Designing a minibinder against a Flavobacteriaceae PepSY-like protein

This site mixes nonpolar side chains with lysines and glutamates across helices and loops, so a binder must cover greasy surface while leaving nearby charges paired or exposed to water. The target is a putative beta-lactamase-inhibitor-like PepSY-like domain-containing protein from Flavobacteriaceae, and the binder is a helical design of 70 residues. All structures and effects on binding here are computed, not measured in a laboratory.

Target sequence: MKTKIFLAIALLIAAISASAQKKIEVTELPKPAQEFLKKHFSHTLIEKAQKDPEHGEKGYEVKLKDGTEVEFWKDGSYREVDGGDKPIPTDFIPDNIKAYVAKNHPNEKITHIDYGHKDLDVDLTNKIDLEFTKDGKILKDKKNNVKN

Starting binder: SEQETIRKAKNGASQYFRDNKPEGKAVTEDENVDNAIWVFANLAGEMLSQAERERLARIFRPLLAPVLAE

Modelled complex:
């Protein structure tokens, strides 16, 4: 058995034993959030997680080792995925939003999606900010003179 | 010791399975074990090779059935 496997096993024991009194660990995330991260971000690991993000709602903030930040609602559904300057996985993004971007911004990729209180914001690799209704209808696209 | 570490790891994996029983949905034994391995990788802070994942699966899989029967 390799040394890394023994280290991983020992760390799991310690984390389980102490999880009630330490910073939030992966096991303390809601199950839907764990499933989301495992499904869409299997290429990286969690760098840190915390409860009660600064956005005024009790949810979860996760920083990944590849630099991606993911925020979840209290129930574990995602609220925000922020890749910074780099593209994010898009399997969780509504098809109509992906279709709009492919048609109207064919040379760009999505780097950020944020479900705001009223609207849904999408950022692209060229720093254009798109705004959609929660049903996915375009509200704002400065490059194509859309403002509804 | 290595033997003590393995014993503690088996107890911890059993506790993990107990705390993470499926809700309202059938989850395969393979899926449960795979989830536990993903959690281990994150707690260890290291990506696991295929051989390492298979080794952990052989350690964890026998622990699942007793926990689900509780």
């Amino acid at each position: 058995m390799k040394t890394k496997i023994f280290l991983a096993i020992a760390l799991l024991i310690a984390a389980i034993s102490a999880s009630a009194q330490k910073k939030i660990e992966v096991t303390e995330l809601p199950k839907p959030a764990q499933e989301f991260l495992k499904k869409h971000f299997s290429h990286t690991l969690i760098e840190k997680a915390q409860k009660d993000p600064e956005h005024g709602e009790k949810g979860y903030e996760v920083k990944l080792k590849d630099g991606t930040e993911v925020e979840f609602w209290k129930d574990g559904s995602y609220r925000e995925v922020d890749g910074g300057d780099k593209p994010i996985p898009t399997d969780f993004i509504p098809d109509n939003i992906k279709a709009y971007v492919a048609k109207n911004h064919p040379n760009e990729k999505i780097t950020h999606i944020d479900y705001g209180h009223k609207d849904l914001d999408v950022d692209l690799t060229n720093k254009i900010d798109l705004e959609f209704t929660k049903d996915g209808k375009i509200l704002k696209d400065k490059k194509n003179n859309v403002k509804n | 010791s290595e033997q003590e570490t393995i014993r503690k790891a088996k107890n911890g994996a059993s506790q993990y399975f107990r705390d993470n029983k499926p809700e309202g949905k059938a989850v395969t034994e393979d899926e449960n074990v795979d989830n536990a391995i993903w959690v281990f990788a994150n707690l260890a802070g290291e990506m696991l090779s295929q051989a390492e994942r298979e080794r952990l699966a052989r350690i964890f899989r026998p622990l699942l059935a007793p926990v689900l029967a509780e």

At the start, the binder's second helix sets W38 against target V26, Q34, L37, K38 and I46, while binder D34 forms a salt bridge with target K38. All three binder helices also touch the target's largely hydrophobic N-terminal stretch. Each mutant is made from, and compared with, the best design so far, called the template.

1. In helix 2, binder N35 hydrogen-bonds to target K38, and binder V39 grazes target V26, T27 and Q34. Is N35M+V39F likely to harm binding?

Result: No, it is predicted to help, and this mutant becomes the template. The binder shifts, with M35 lying against target K38 and F39 against target V26, T27 and Q34. The ring probably fills space that valine leaves open, and methionine may suit lysine's hydrocarbon stem, but their contributions are not separated here.

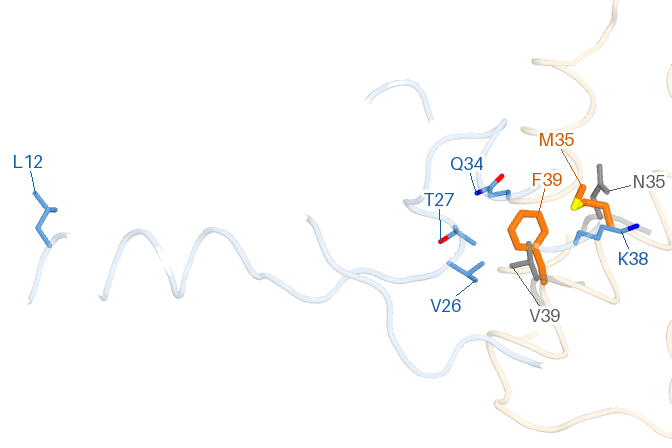
N35M+V39F near target L12, V26, T27, Q34 and K38, with old side chains gray, new ones orange and target residues blue. These views use one predicted model apiece and draw its polar contacts as dashes; the description keeps to bonds found in a majority of the models.

2. Binder M47, in the loop after helix 2, rests on target T44 and L45. Is M47F expected to favour or disfavour binding?

Result: It strongly disfavours predicted binding. No reliable placement of the binder emerges, perhaps because a rigid ring cannot follow the target loop as flexible methionine does.

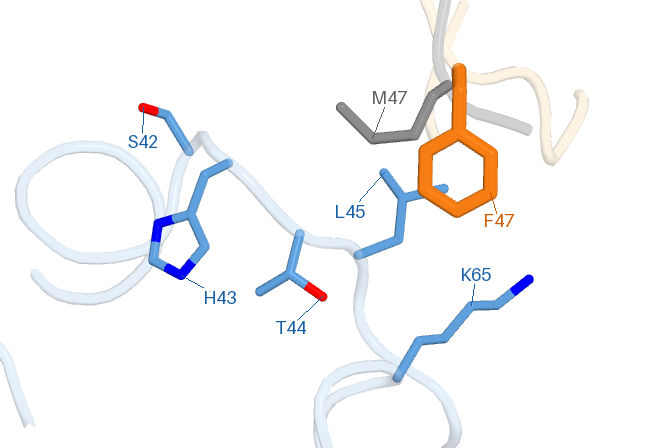
M47F, overlaid on the template's pose, with target S42, H43, T44, L45 and K65.

3. Binder A41, in helix 2, only brushes target L45. Is predicted binding lower or higher after A41L?

Result: Much lower. The complex becomes uncertain, which suggests too little room for leucine beside the target loop.

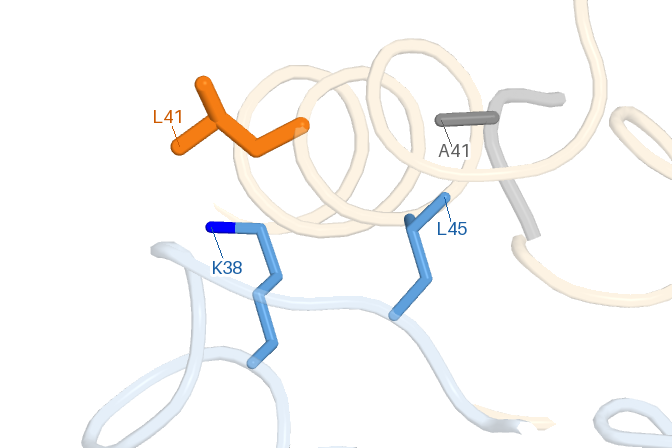
A41L, overlaid on the template's pose, with target K38 and L45.

4. Binder M35 lies against target K38, and binder M47 against target T44 and L45. Is M35E+M47L likely to harm binding?

Result: Yes, severe harm is predicted. The binder has no dependable position. Glutamate puts a charge into a packing contact and leucine adds a branch, and either could be responsible.

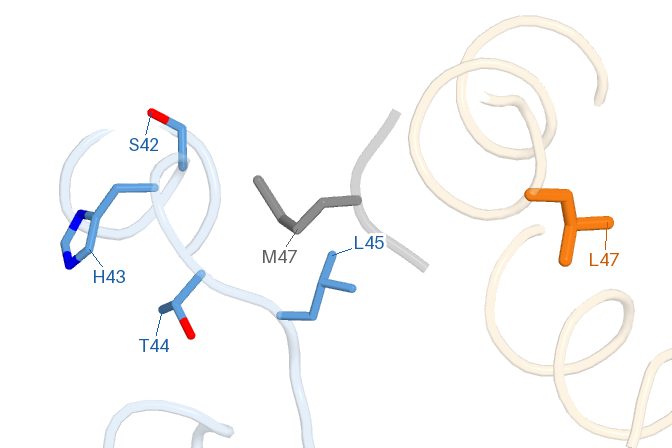
M47L, overlaid on the template's pose, with target S42, H43, T44 and L45.

5. Binder M35, which covers target K38, now changes alone. Is M35Q expected to favour or disfavour binding?

Result: It heavily disfavours modelled binding. No clear docking arrangement remains. Glutamine is similar in length but polar, so this template may rely on nonpolar contact here, although the starting pose accommodates asparagine.

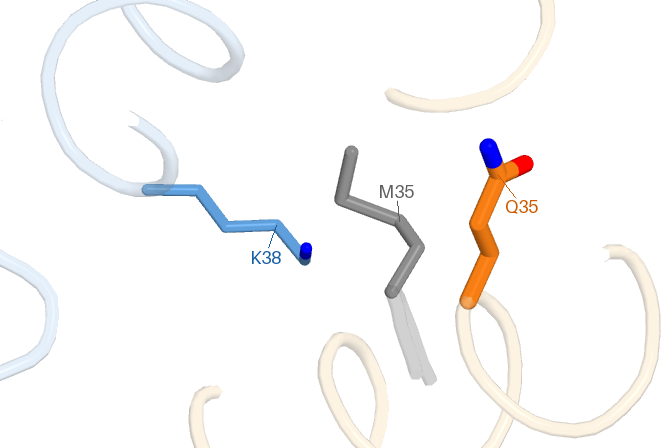
M35Q, overlaid on the template's pose, with target K38.

6. Binder N42, in helix 2, sits against target V26 and I46 and hydrogen-bonds to the I46 backbone. Is predicted binding lower or higher after N42W?

Result: Far lower. The binder cannot be placed with confidence. Tryptophan is probably too large and cannot reproduce the small amide's bonding geometry.

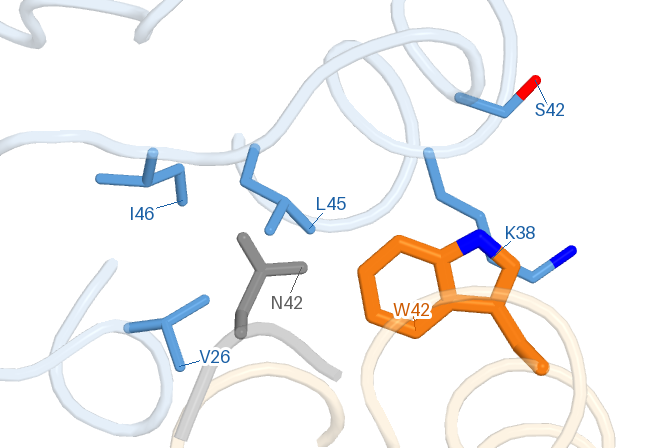
N42W, overlaid on the template's pose, with target V26, K38, S42, L45 and I46.

7. Binder N42 bonds to the backbone of target I46, while binder M47 covers target T44 and L45. Is N42I+M47S likely to harm binding?

Result: Yes, a large loss is predicted. The pose is unresolved. Isoleucine's side chain cannot hydrogen-bond and serine offers little packing surface, so either loss might suffice.

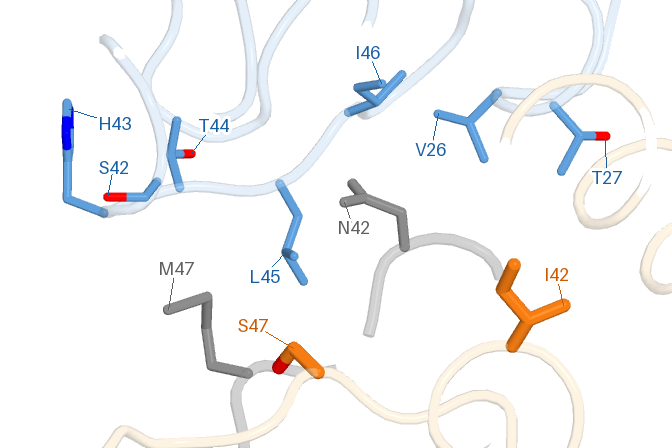
N42I+M47S, overlaid on the template's pose, with target V26, T27, S42, H43, T44, L45 and I46.

8. Binder N20, in helix 1, skims target K31, and the backbone of binder loop residue G45 hydrogen-bonds to target K65. Is N20Q+G45M expected to favour or disfavour binding?

Result: It greatly disfavours computed binding. No trustworthy complex emerges. Glycine may permit a backbone turn that methionine resists, though N20Q could contribute too.

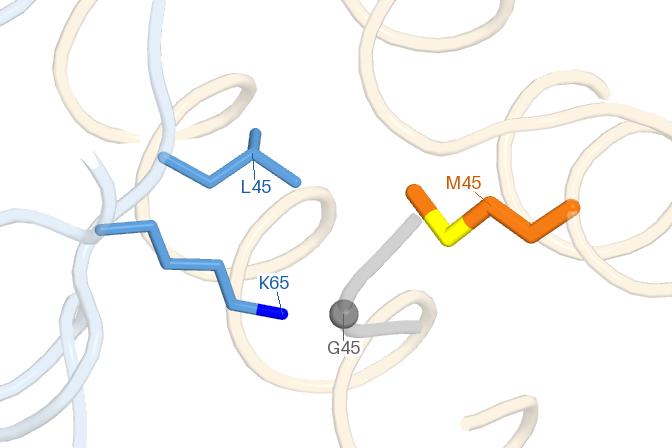
G45M, overlaid on the template's pose, with target L45 and K65.

9. In helix 2, binder F39 covers target V26, T27 and Q34, and binder L43 also meets V26. Is predicted binding lower or higher after F39Q+L43V?

Result: Much lower. The binder's placement is doubtful, plausibly because the two substitutions together strip nonpolar cover from target V26.

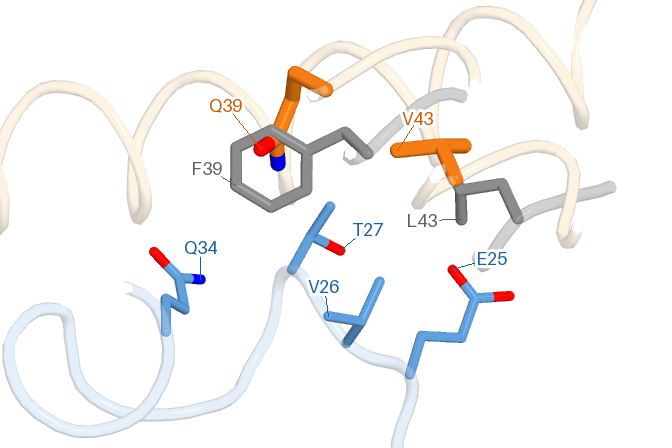
F39Q+L43V, overlaid on the template's pose, with target E25, V26, T27 and Q34.

10. Binder N20 makes only glancing contact with target K31. Is N20S likely to harm binding?

Result: No, a benefit is predicted, and N20S joins the template. S20 both nestles against target K31 and hydrogen-bonds to it. The shorter side chain may place its polar group better for that lysine.

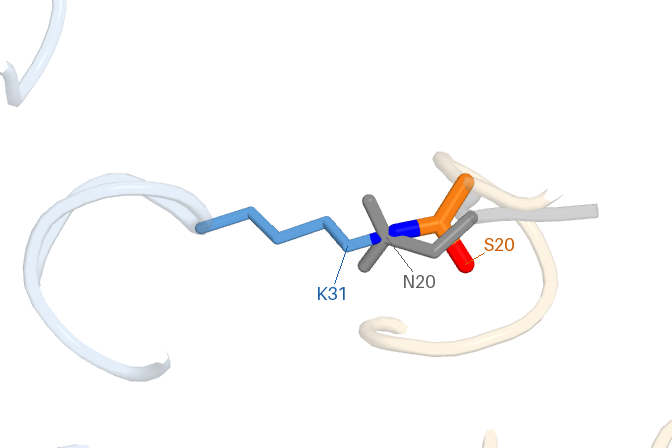
N20S beside target K31.

11. Binder D19, in helix 1, also lies just within reach of target K31. Is D19T expected to favour or disfavour binding?

Result: It strongly disfavours predicted binding. The binder moves, T19 has no lasting target contact, and binder Y16 loses its packing against target Q34. Removing a negative charge near lysine may matter in this template, but the contacts do not explain so large an effect.

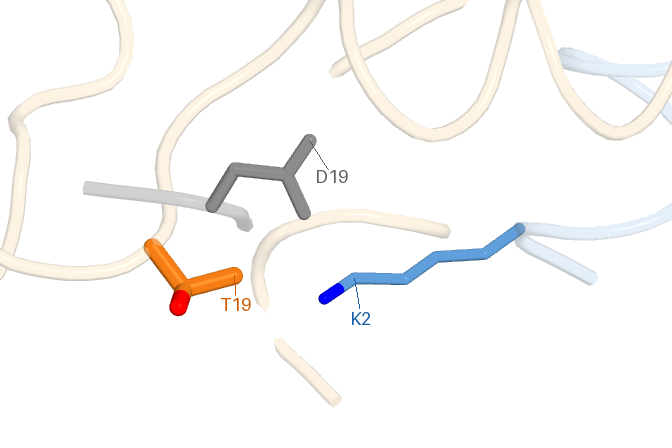
D19T, with the template overlaid on the mutant's pose and target K2 drawn.

12. In helix 1, binder Y16 lies across target K31, Q34 and E35, while binder D19 grazes K31. Is predicted binding lower or higher after Y16E+D19P?

Result: Far lower. No convincing pose remains. Glutamate removes the ring and may repel target E35, while proline could distort the helix.

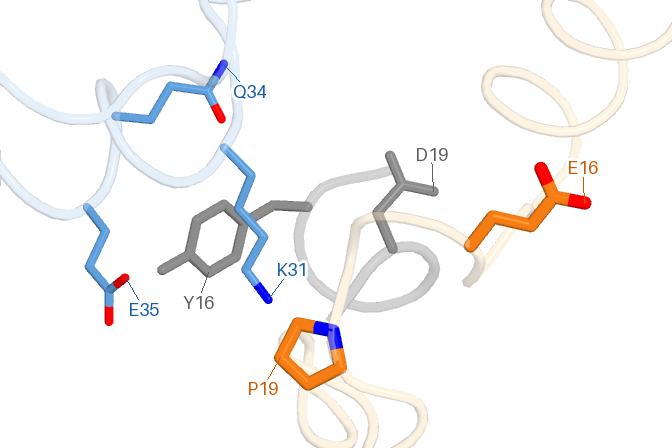
Y16E+D19P, overlaid on the template's pose, with target K31, Q34 and E35.

13. Binder F39 presses on target V26, T27 and Q34, and binder L43 now meets target E25, V26 and T27. Is F39V+L43V likely to harm binding?

Result: Yes, the predicted harm is large. Both valines scarcely reach the target, and the binder shifts. Binder M35 gains contact with target E35, and binder W38 with target I46, but binder Y16 loses target K31, Q34 and E35. The smaller pair seems unable to hold the template's orientation.

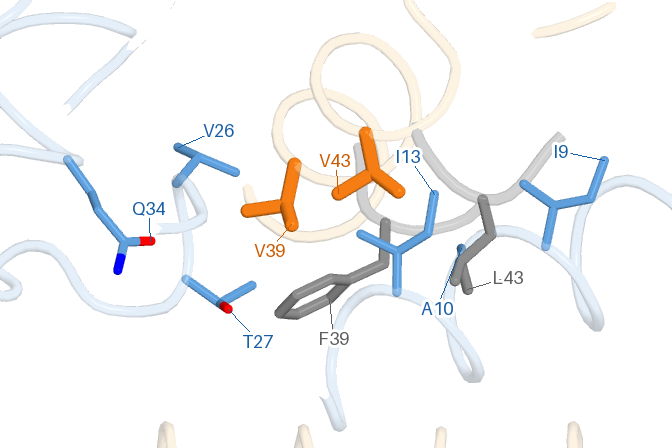
F39V+L43V, with the template overlaid on the mutant's pose, near target I9, A10, I13, V26, T27 and Q34.

14. In helix 1, binder Q3 has no consistent target contact, and binder D19 brushes target K31. Is Q3E+D19T expected to favour or disfavour binding?

Result: It favours predicted binding, and both substitutions enter the template. E3 finds no regular partner, and T19 only brushes target K31. This mutant differs from mutant 11 solely by Q3E, so that substitution makes the difference when T19 is present. Restored net charge is one possible reason, but the contacts offer no explanation.

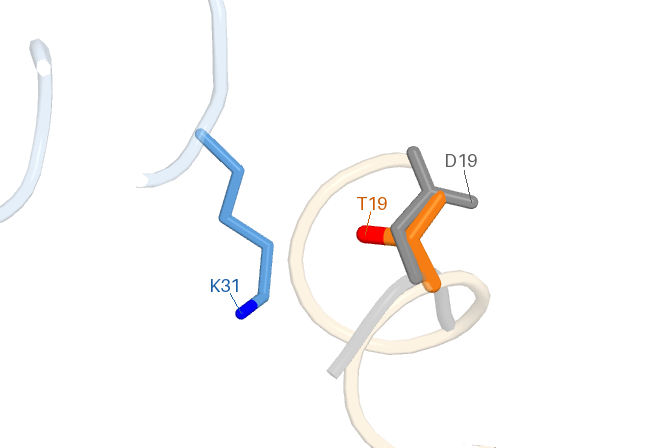
D19T beside target K31.

15. Binder N42 still touches target V26 and I46 and bonds to the I46 backbone. Is predicted binding lower or higher after N42Y?

Result: Much lower. The pose is again uncertain. As with tryptophan and isoleucine, the likely cost is the loss of a compact amide that fits the target backbone.

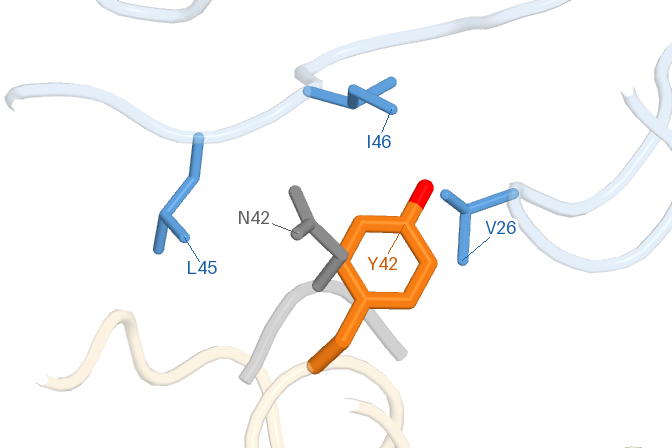
N42Y, overlaid on the template's pose, with target V26, L45 and I46.

16. Binder Y16 rests on target K31 and E35 and hydrogen-bonds to E35, while binder S20 now only skims K31. Is Y16A+S20R likely to harm binding?

Result: Yes, a steep loss is predicted. The binder has no reliable placement. Alanine gives up both ring and hydroxyl, and arginine may repel target K31, so the blame cannot be assigned to just one.

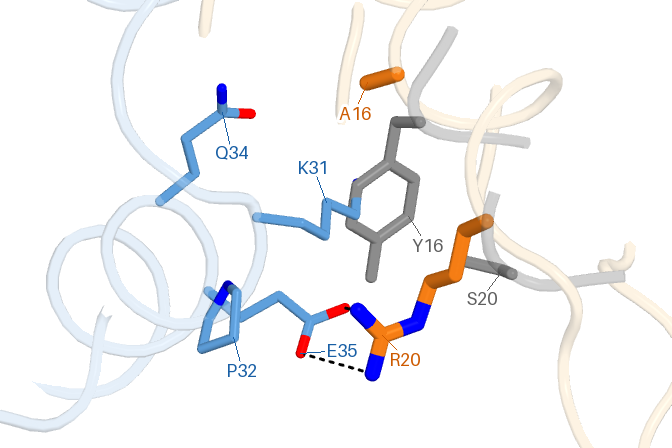
Y16A+S20R near target K31, P32, Q34 and E35.

17. Binder P22, in helix 1, makes no sustained contact with the target. Is P22A expected to favour or disfavour binding?

Result: It favours modelled binding and is kept. A22 also stays off the interface, but binder T19 now settles against target K31. Alanine restores a backbone NH and may let the helix adopt a better shape.

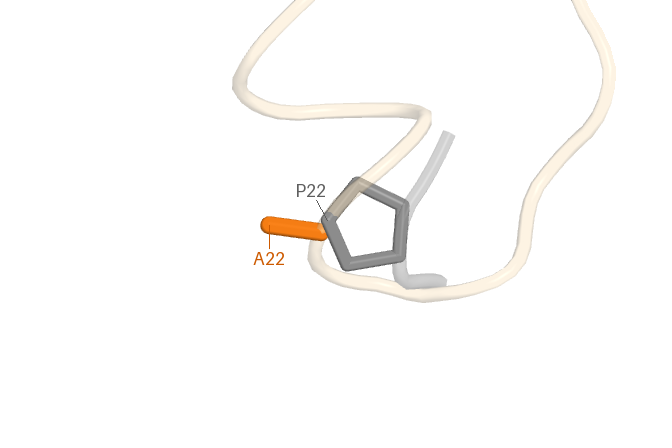
P22A, with no target residue near enough to draw.

The best design overall is mutant 17, which carries Q3E+D19T+N20S+P22A+N35M+V39F. It is predicted to bind far better than the starting design, with a confidently modelled interface.

Final binder: SEEETIRKAKNGASQYFRTSKAEGKAVTEDENVDMAIWFFANLAGEMLSQAERERLARIFRPLLAPVLAE

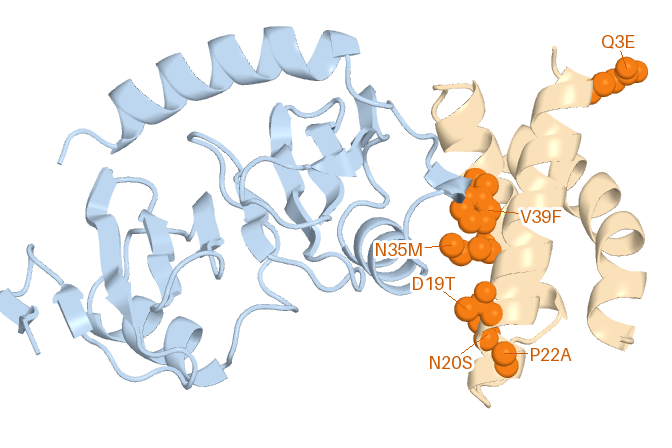
The final complex, with the target pale blue, the binder pale orange and side chains that differ from the start as orange spheres.

For this target, the predictions favour large nonpolar side chains on binder helix 2. W38, F39 and L43 gather around target V26, and M35 lies against target Q34 and K38. Beside them, fit appears to matter more than bulk: the favoured binder has a small A41, an N42 amide bonded to the backbone of target I46, a G45 backbone bonded to target K65, and a flexible M47 over target T44 and L45.

At the charged rim, binder Y16 supplies a ring for target K31 and a hydroxyl for target E35, with small polar residues at binder positions 19 and 20 and alanine preferred to proline at 22. Binder K8, E23 and D34 form salt bridges with target E25, K31 and K38 respectively, although these binder positions, like W38, are never varied.

The predictions argue against leucine at binder position 41, phenylalanine at 47, glutamine at 35, replacing N42, or shrinking 39 and 43 together. Losing Y16 or G45 also looks costly, though each is changed only alongside another residue. Finally, context matters: D19T is favoured together with Q3E and strongly disfavoured alone.